# Substitutions in a nanobody directed at LolB

The target is the outer-membrane lipoprotein LolB from Gemmatimonadota.

Target sequence: MRVGRKLVSALTAAAGILGCAQSRAVTPLPGEIAPVASLPRIGLPAGYRHLVFNWDYEDAELTGRGEGSARIAPPDSARVDLFLGGGMGGAAALVGDTLRTPGIDIIKRYLPPPAMLWAGLGRLTVPALPDTVVRSEGDVVRADIGRPVAWRVTVKNGQLIRLDRIIDGRITEWVTRDSTGSLEYQVPSARRRLTIKVTQTRKAGGFDSSIFSF

Starting nanobody, numbered sequentially along the chain: AVQLQASGGGFVQPGGSLRLSCAASGFDIELIPMGWFRQAPGKEREFVSAINVLFDRTYYADSVKGRFTISRDNSKNTVYLQMNSLRAEDTATYYCARLGPGYSSSLYSVSSYDVWGQGTQVTVSS

This is the structural model for those sequences.
Amino acid sequence: MRVGRKLVSALTAAAGILGCAQSRAVTPLPGEIAPVASLPRIGLPAGYRHLVFNWDYEDAELTGRGEGSARIAPPDSARVDLFLGGGMGGAAALVGDTLRTPGIDIIKRYLPPPAMLWAGLGRLTVPALPDTVVRSEGDVVRADIGRPVAWRVTVKNGQLIRLDRIIDGRITEWVTRDSTGSLEYQVPSARRRLTIKVTQTRKAGGFDSSIFSF
Amino acid sequence: AVQLQASGGGFVQPGGSLRLSCAASGFDIELIPMGWFRQAPGKEREFVSAINVLFDRTYYADSVKGRFTISRDNSKNTVYLQMNSLRAEDTATYYCARLGPGYSSSLYSVSSYDVWGQGTQVTVSS
């Protein structure tokens, strides 16, 4: 399309300015082809942990911020407590692939769906498929899962650092995680973002199992 | 089993002081907020104070601000309520409670709390 080069340039510039909240086309995996087995199994570390954090949430309709905690019991249980100002708050339990709340609870709106929340906590729950493509680049391993690609996994030094959801060739949501356990979750089309900044990690001896039941 | 034991109530003259204790067993008080409530005869149980130990945040009913102080001793797994400048209207049975897992409303609400101690009586009379 080269009709009206001046008009196309003006429209392109305007579209570029207006495109800041758009999902992105997925690009080919970089690095050398690697066997599927080179994608490590990424579970929760052994031991019970109690994370203390600050959180910040926004979407098109609301914002929220506060303090929170996560109580993590390997292999597959986590309880997340978010506290808001004015003495308000809520809890959710992530057990297996199910996120439970005690009822209709706004905390569910703040939290990512289970696969993304687990990835933010450092656990990969998306299973590799036989047609998974894996590429490695130094200490970074990336995998595309699904046909067409549905998930992109990024692992660095054996740690899950990013999970992307891909729909129709576009990255529609993702979570990133750093070495402190802090995470960021985004859904650009909904202008939705959650940031969790871990301020303390405590080892725990265990938790009463009732904290994961609602 | 999770249990809460409130103690330290008694008789006091107006303007006096008392200190209530709430000893917790079966869980760590750092893990979830704790509250104090009170109930006078013929009245509903009402919020007095709450603490989120993990974040050192305290909450008070307007009627007790400046007179009551909630605190804790993590090594004893115990929450305290220091009550100063006591008044006749502070006469009530005082209860400590642990916030329940399903609190989506408010630290001020009785229904947000899932474990309750037995009460300790505070009587303020001239």

Every structure and every effect on binding described here comes from computational prediction, not measurement.

## 1. G102D

The first design puts an aspartate in place of G102 in CDR3. The starting nanobody has no reliable placement on LolB, so we cannot say what this glycine touches. Predicted binding deteriorates after G102D, and the start remains the running best. The variant's placement is just as uncertain, leaving no contacts to explain the loss.

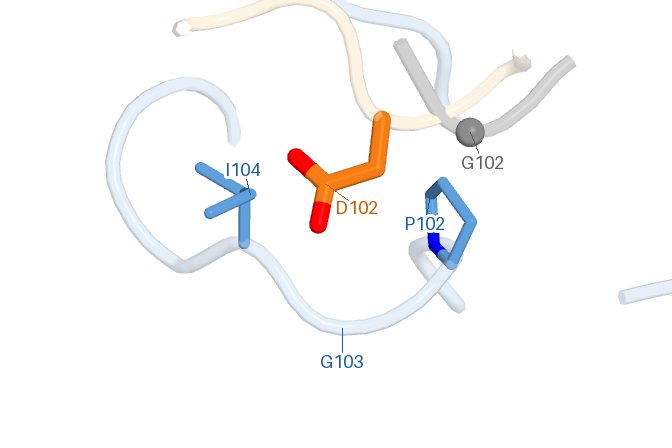
G102D, with the old residue in gray, the new side chain in orange and target P102, G103 and I104 in blue. Dashes in these pictures mark polar contacts in a single prediction; some don't hold up in repeat predictions, and the text doesn't count them.

## 2. Y103Q

Next door in CDR3, Y103, whose partners are also undefined, becomes glutamine. Y103Q makes for a worse predicted binder and is dropped. No dependable pose emerges, but a flexible amide may be a poor substitute for a broad aromatic ring.

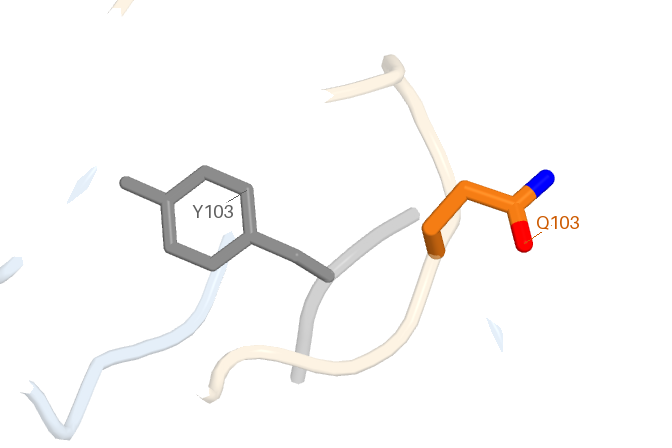
Y103Q, with the old binder laid onto the new pose and no target residue near enough to draw.

## 3. G102Y

Back at CDR3 position 102, the glycine becomes a bulky tyrosine. The computed outcome for engagement of LolB is a loss, with the docking still unresolved. Since aspartate and tyrosine both do worse here, the starting loop may need the backbone freedom of glycine.

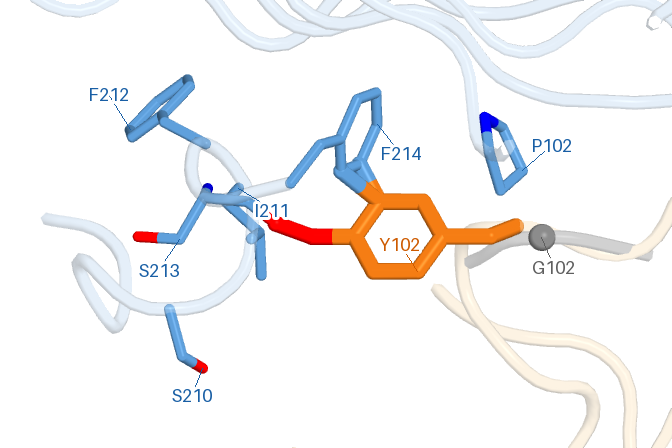
G102Y, shown with target P102 and the stretch from S210 to F214.

## 4. L107N

Further along CDR3, L107 becomes asparagine, similar in size but polar. The L107N variant is expected to bind less strongly than the running best. Losing hydrophobic surface is a plausible cause, though there are no trustworthy contacts to check it against.

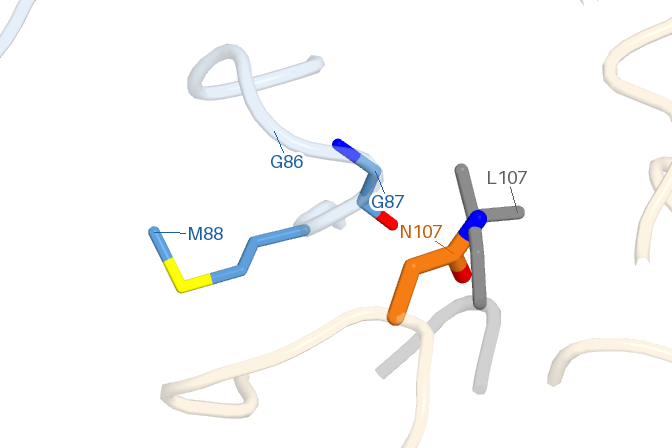
L107N, shown with target G86, G87 and M88.

## 5. Y59T

In CDR2, the aromatic Y59 gives way to a small, branched threonine. Modelled binding weakens after Y59T, so the tyrosine stays. Without a settled pose, we cannot tell whether the ring serves the interface or the nanobody's own structure.

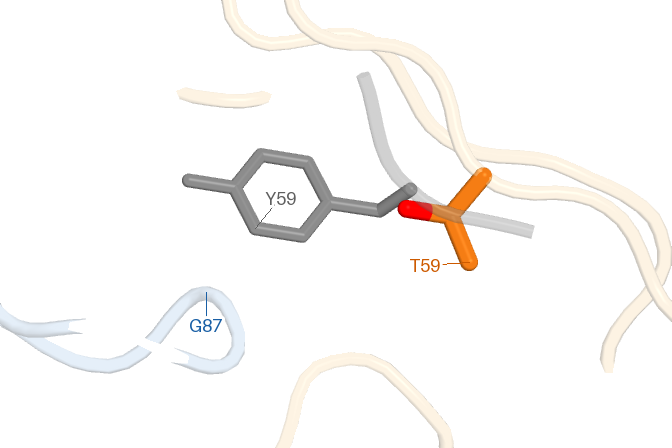
Y59T, shown with target G87.

## 6. N52G

This design removes the side chain of N52 in CDR2. Against LolB, N52G makes for a poorer binder in the prediction. Glycine could loosen the loop, but neither version docks clearly enough to show a cause.

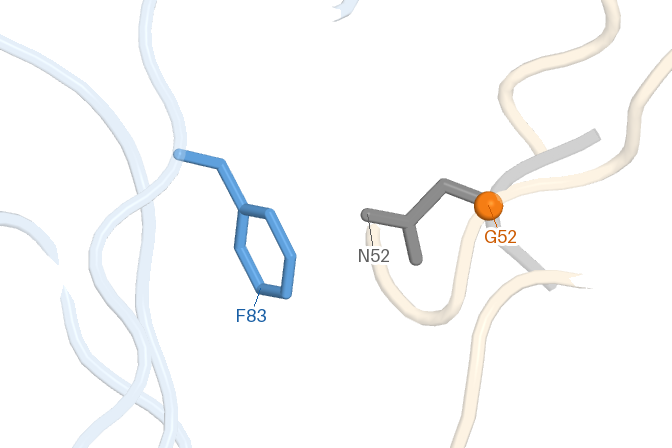
N52G, shown with target F83.

## 7. Y108F

Y108 in CDR3 becomes phenylalanine, losing only its hydroxyl. The predicted outcome is essentially no change, and the substitution is not carried forward. The pose stays uncertain, and the hydroxyl seems to matter little in this setting.

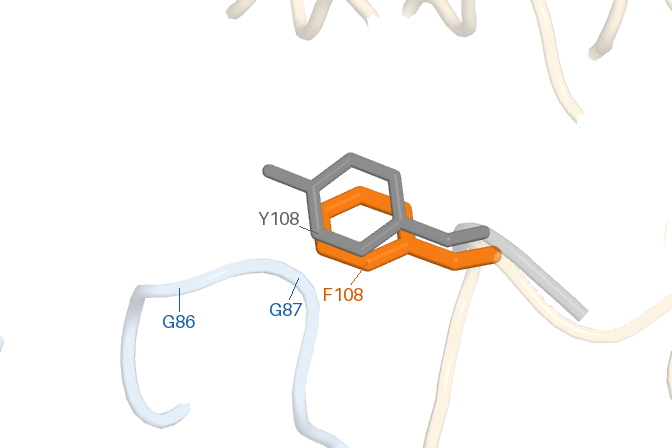
Y108F, shown with target G86 and G87.

## 8. Y103F

The same hydroxyl removal is made at Y103 in CDR3. The Y103F variant is expected to bind about as strongly as the start, which remains the running best. Contacts still cannot be assigned, but the contrast with glutamine suggests that the ring counts for more than the polar tip.

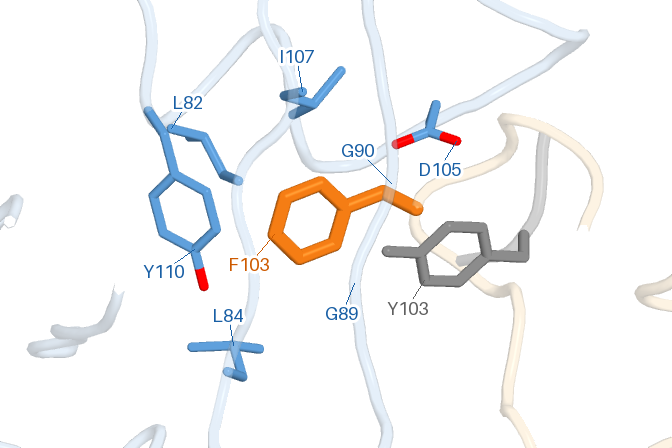
Y103F, with the old binder laid onto the new pose, among target L82, L84, G89, G90, D105, I107 and Y110.

## 9. P33A

In CDR1, P33 becomes alanine, releasing the constraint that proline places on the backbone. Computed binding declines after P33A, and the proline is kept. Its rigidity may help shape the loop, although the unresolved docking offers no direct evidence.

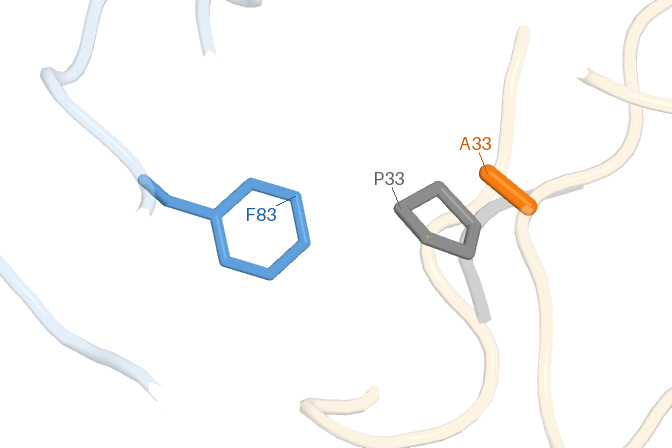
P33A, shown with target F83.

## 10. Y59L

Y59 in CDR2 now becomes leucine, which is hydrophobic but has no ring. Y59L gives a weaker predicted binder, again without a reliable pose. As neither threonine nor leucine stands in for it, the size or flat face of tyrosine may be what matters.

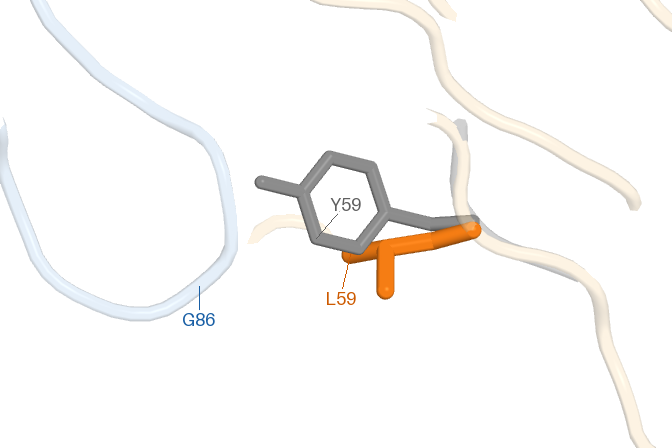
Y59L, with the old binder laid onto the new pose, shown with target G86.

## 11. S106G

S106 in CDR3, with no assignable partners in the starting design, becomes glycine. The modelled outcome is an improvement, and this design becomes the running best.

The nanobody now has a pose we can read. Its G106 only grazes target G87 and M88, so direct contact is unlikely to account for the gain. More probably, glycine lets CDR3 bend in a way that serine disfavors, or makes room against this glycine-rich stretch of LolB.

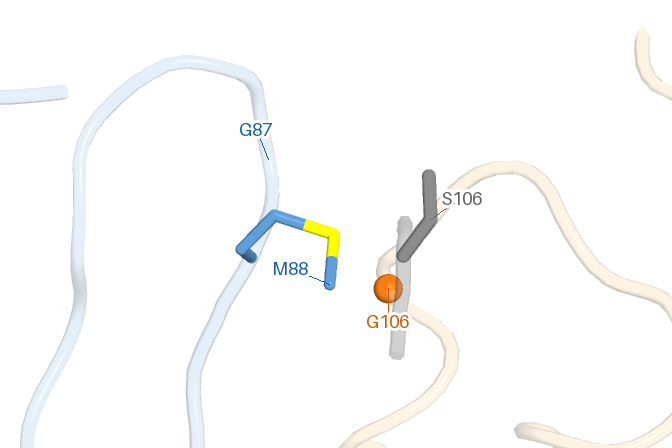
S106G, shown with target G87 and M88.

## 12. F55N

In the running best, F55 of CDR2 rests against target V52, E67, G68 and F83, and here it becomes asparagine. The F55N variant is predicted to bind less strongly and is set aside.

The nanobody's placement becomes uncertain again. Target V52 and F83 offer nonpolar surface, and G68 leaves space for a ring to lie close to the strand. A small polar amide probably cannot cover that patch.

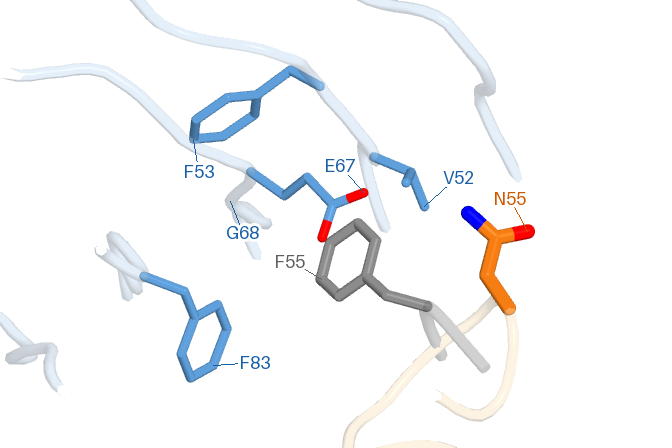
F55N, with the variant laid onto the earlier design's pose, beside target V52, F53, E67, G68 and F83.

## 13. G102D

G102D is tried again, now with S106G present. In this background, binder G102 just brushes target P102. Predicted binding improves greatly, and the design with both substitutions becomes the running best.

Binder D102 sits more fully against the target proline, but no salt bridge appears, and this modest contact hardly explains so large a gain. The same substitution is unfavorable in design 1, and the backgrounds differ only at position 106. Perhaps a glycine there supplies the flexibility CDR3 needs, freeing position 102 to carry a side chain.

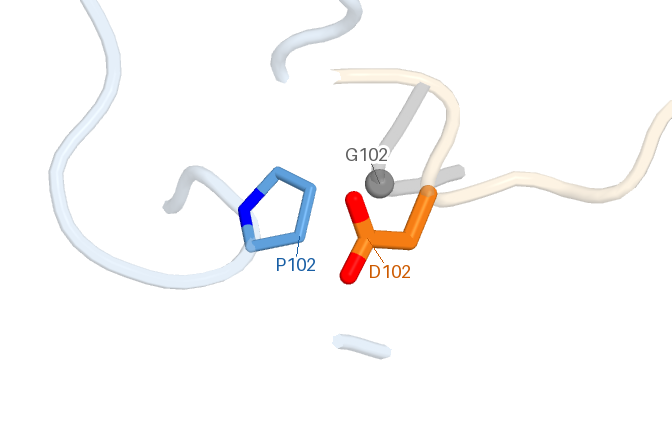
G102D, shown with target P102.

## 14. S104N

S104 in CDR3, in glancing contact with target M88, G89 and D105, becomes asparagine. S104N makes for a worse modelled binder, so serine stays.

N104 donates a hydrogen bond to the backbone of target P102, while binder P33 loses its packing against target F83. The larger side chain may reach its new partner at some cost to the overall fit. An added hydrogen bond does not guarantee a better interface.

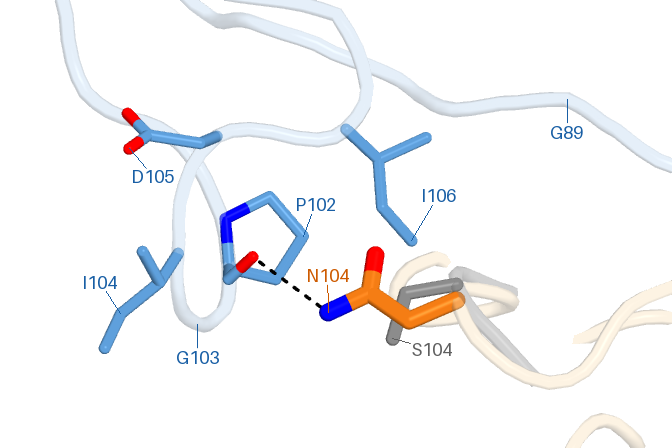
S104N, shown with target G89 and the stretch from P102 to I106.

## 15. E30G

E30 in CDR1, which only skims target R202, becomes glycine. The predicted outcome for engagement is a gain, and E30G joins the running best.

G30 has no consistent target contact, but the nanobody shifts. Binder D28 and L31 gain backbone-mediated hydrogen bonds to target D208 and R71, respectively, and binder I32 settles against target I211. In exchange, binder L31, P33 and L54 lose their packing with target H50, F83 and V52, respectively. The benefit looks indirect: trading a little-used glutamate for glycine may let CDR1 seat itself better.

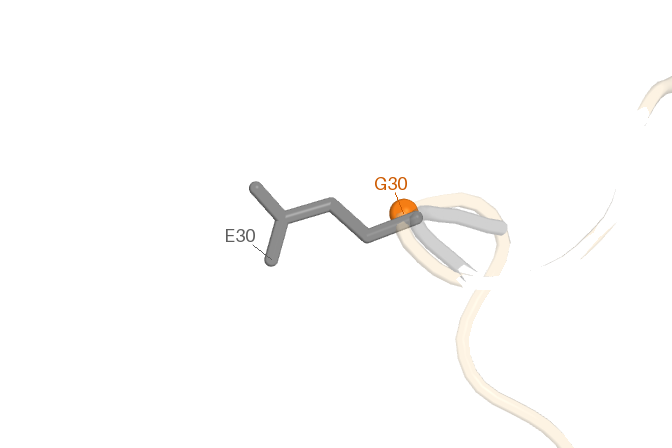
E30G, with the old binder laid onto the new pose and no target residue near enough to draw.

## 16. P101S

P101 in CDR3 shares a main-chain hydrogen bond with target A91 and lies against target P102 and F214. This design replaces it with serine. The P101S variant is expected to bind far less strongly and is dropped.

S101 keeps only the contact with F214. Elsewhere, binder L54, Y103 and Y108 pick up packing with target H50, A91 and G86, respectively, but binder D28, I32 and L54 let go of target D208, I211 and S69. Proline probably both fills a nonpolar niche and holds the backbone in position for its hydrogen bond, and serine is poorly suited to either job.

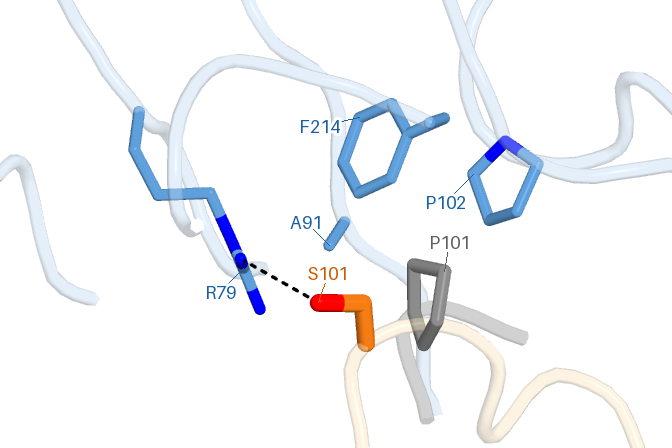
P101S, shown with target R79, A91, P102 and F214.

## 17. Y103H

Y103 in CDR3 becomes histidine. In the running best, the tyrosine lies across target F83, M88, G89 and G90, hydrogen-bonds to D81 and the G90 backbone, and pairs its own main chain with that of G89. Predicted binding deteriorates sharply after Y103H, and the running best stands.

H103 still bonds to target D81 and touches F83 and G90, but loses M88, G89 and the hydrogen bond to G90. The pose shifts, bringing binder D102 away from target I104 and near the like-charged target D105, while the CDR1 contacts with target D208 and, through I32, I211 disappear. New contacts from binder L99 to target F83 and binder S104 to target M88 do not compensate. Together with the glutamine and phenylalanine results, this suggests that the flat, glycine-rich strand suits a large, mostly nonpolar ring.

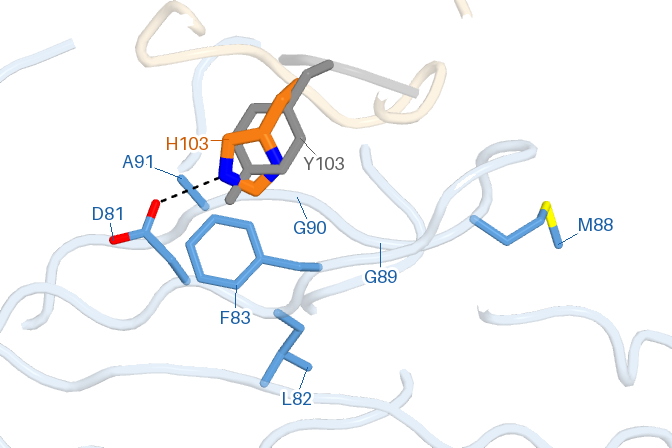
Y103H, shown with target D81, L82, F83 and the stretch from M88 to A91.

## The best design and what LolB asks of a binder

The best design carries E30G, G102D and S106G. It is predicted to bind far better than the start, with a confidently modelled interface.

Final sequence: AVQLQASGGGFVQPGGSLRLSCAASGFDIGLIPMGWFRQAPGKEREFVSAINVLFDRTYYADSVKGRFTISRDNSKNTVYLQMNSLRAEDTATYYCARLGPDYSSGLYSVSSYDVWGQGTQVTVSS

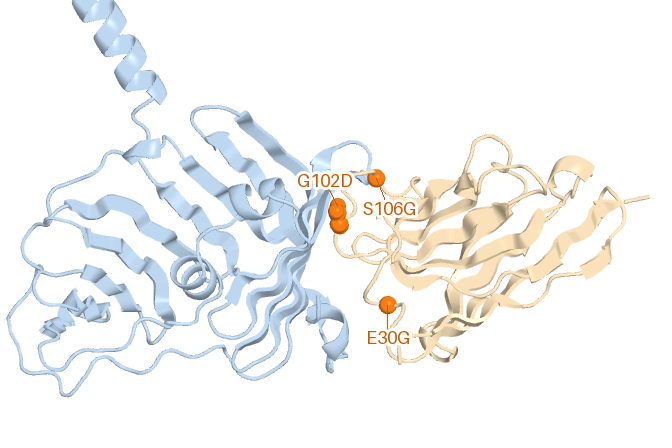
The whole final complex, with LolB in pale blue, the nanobody in pale orange and the side chains that differ from the start as orange spheres.

The predictions favor a CDR3 whose backbone pairs with the target strand at G89 and A91. That means proline at binder position 101, tyrosine at 103 and a small serine at 104, with L107 resting against target G87. Phenylalanine at 103 looks comparable, but is tested only in the poorly docked starting background. Glycine is preferred at binder positions 30 and 106, apparently for loop shape, and aspartate at 102 helps only once G106 is present.

In CDR2, the predictions favor the aromatic F55 over target V52 and F83, with binder N52 and L54 also meeting F83, and they favor keeping Y59. Binder D56 and R57 form modelled salt bridges to target R202 and E67, while L31 and I32 of CDR1 cover target I211, though no substitution tests these four positions.

The predictions argue against smaller, more polar replacements at binder positions 55, 101, 103 and 107, against asparagine at 104, and against trimming P33 or N52.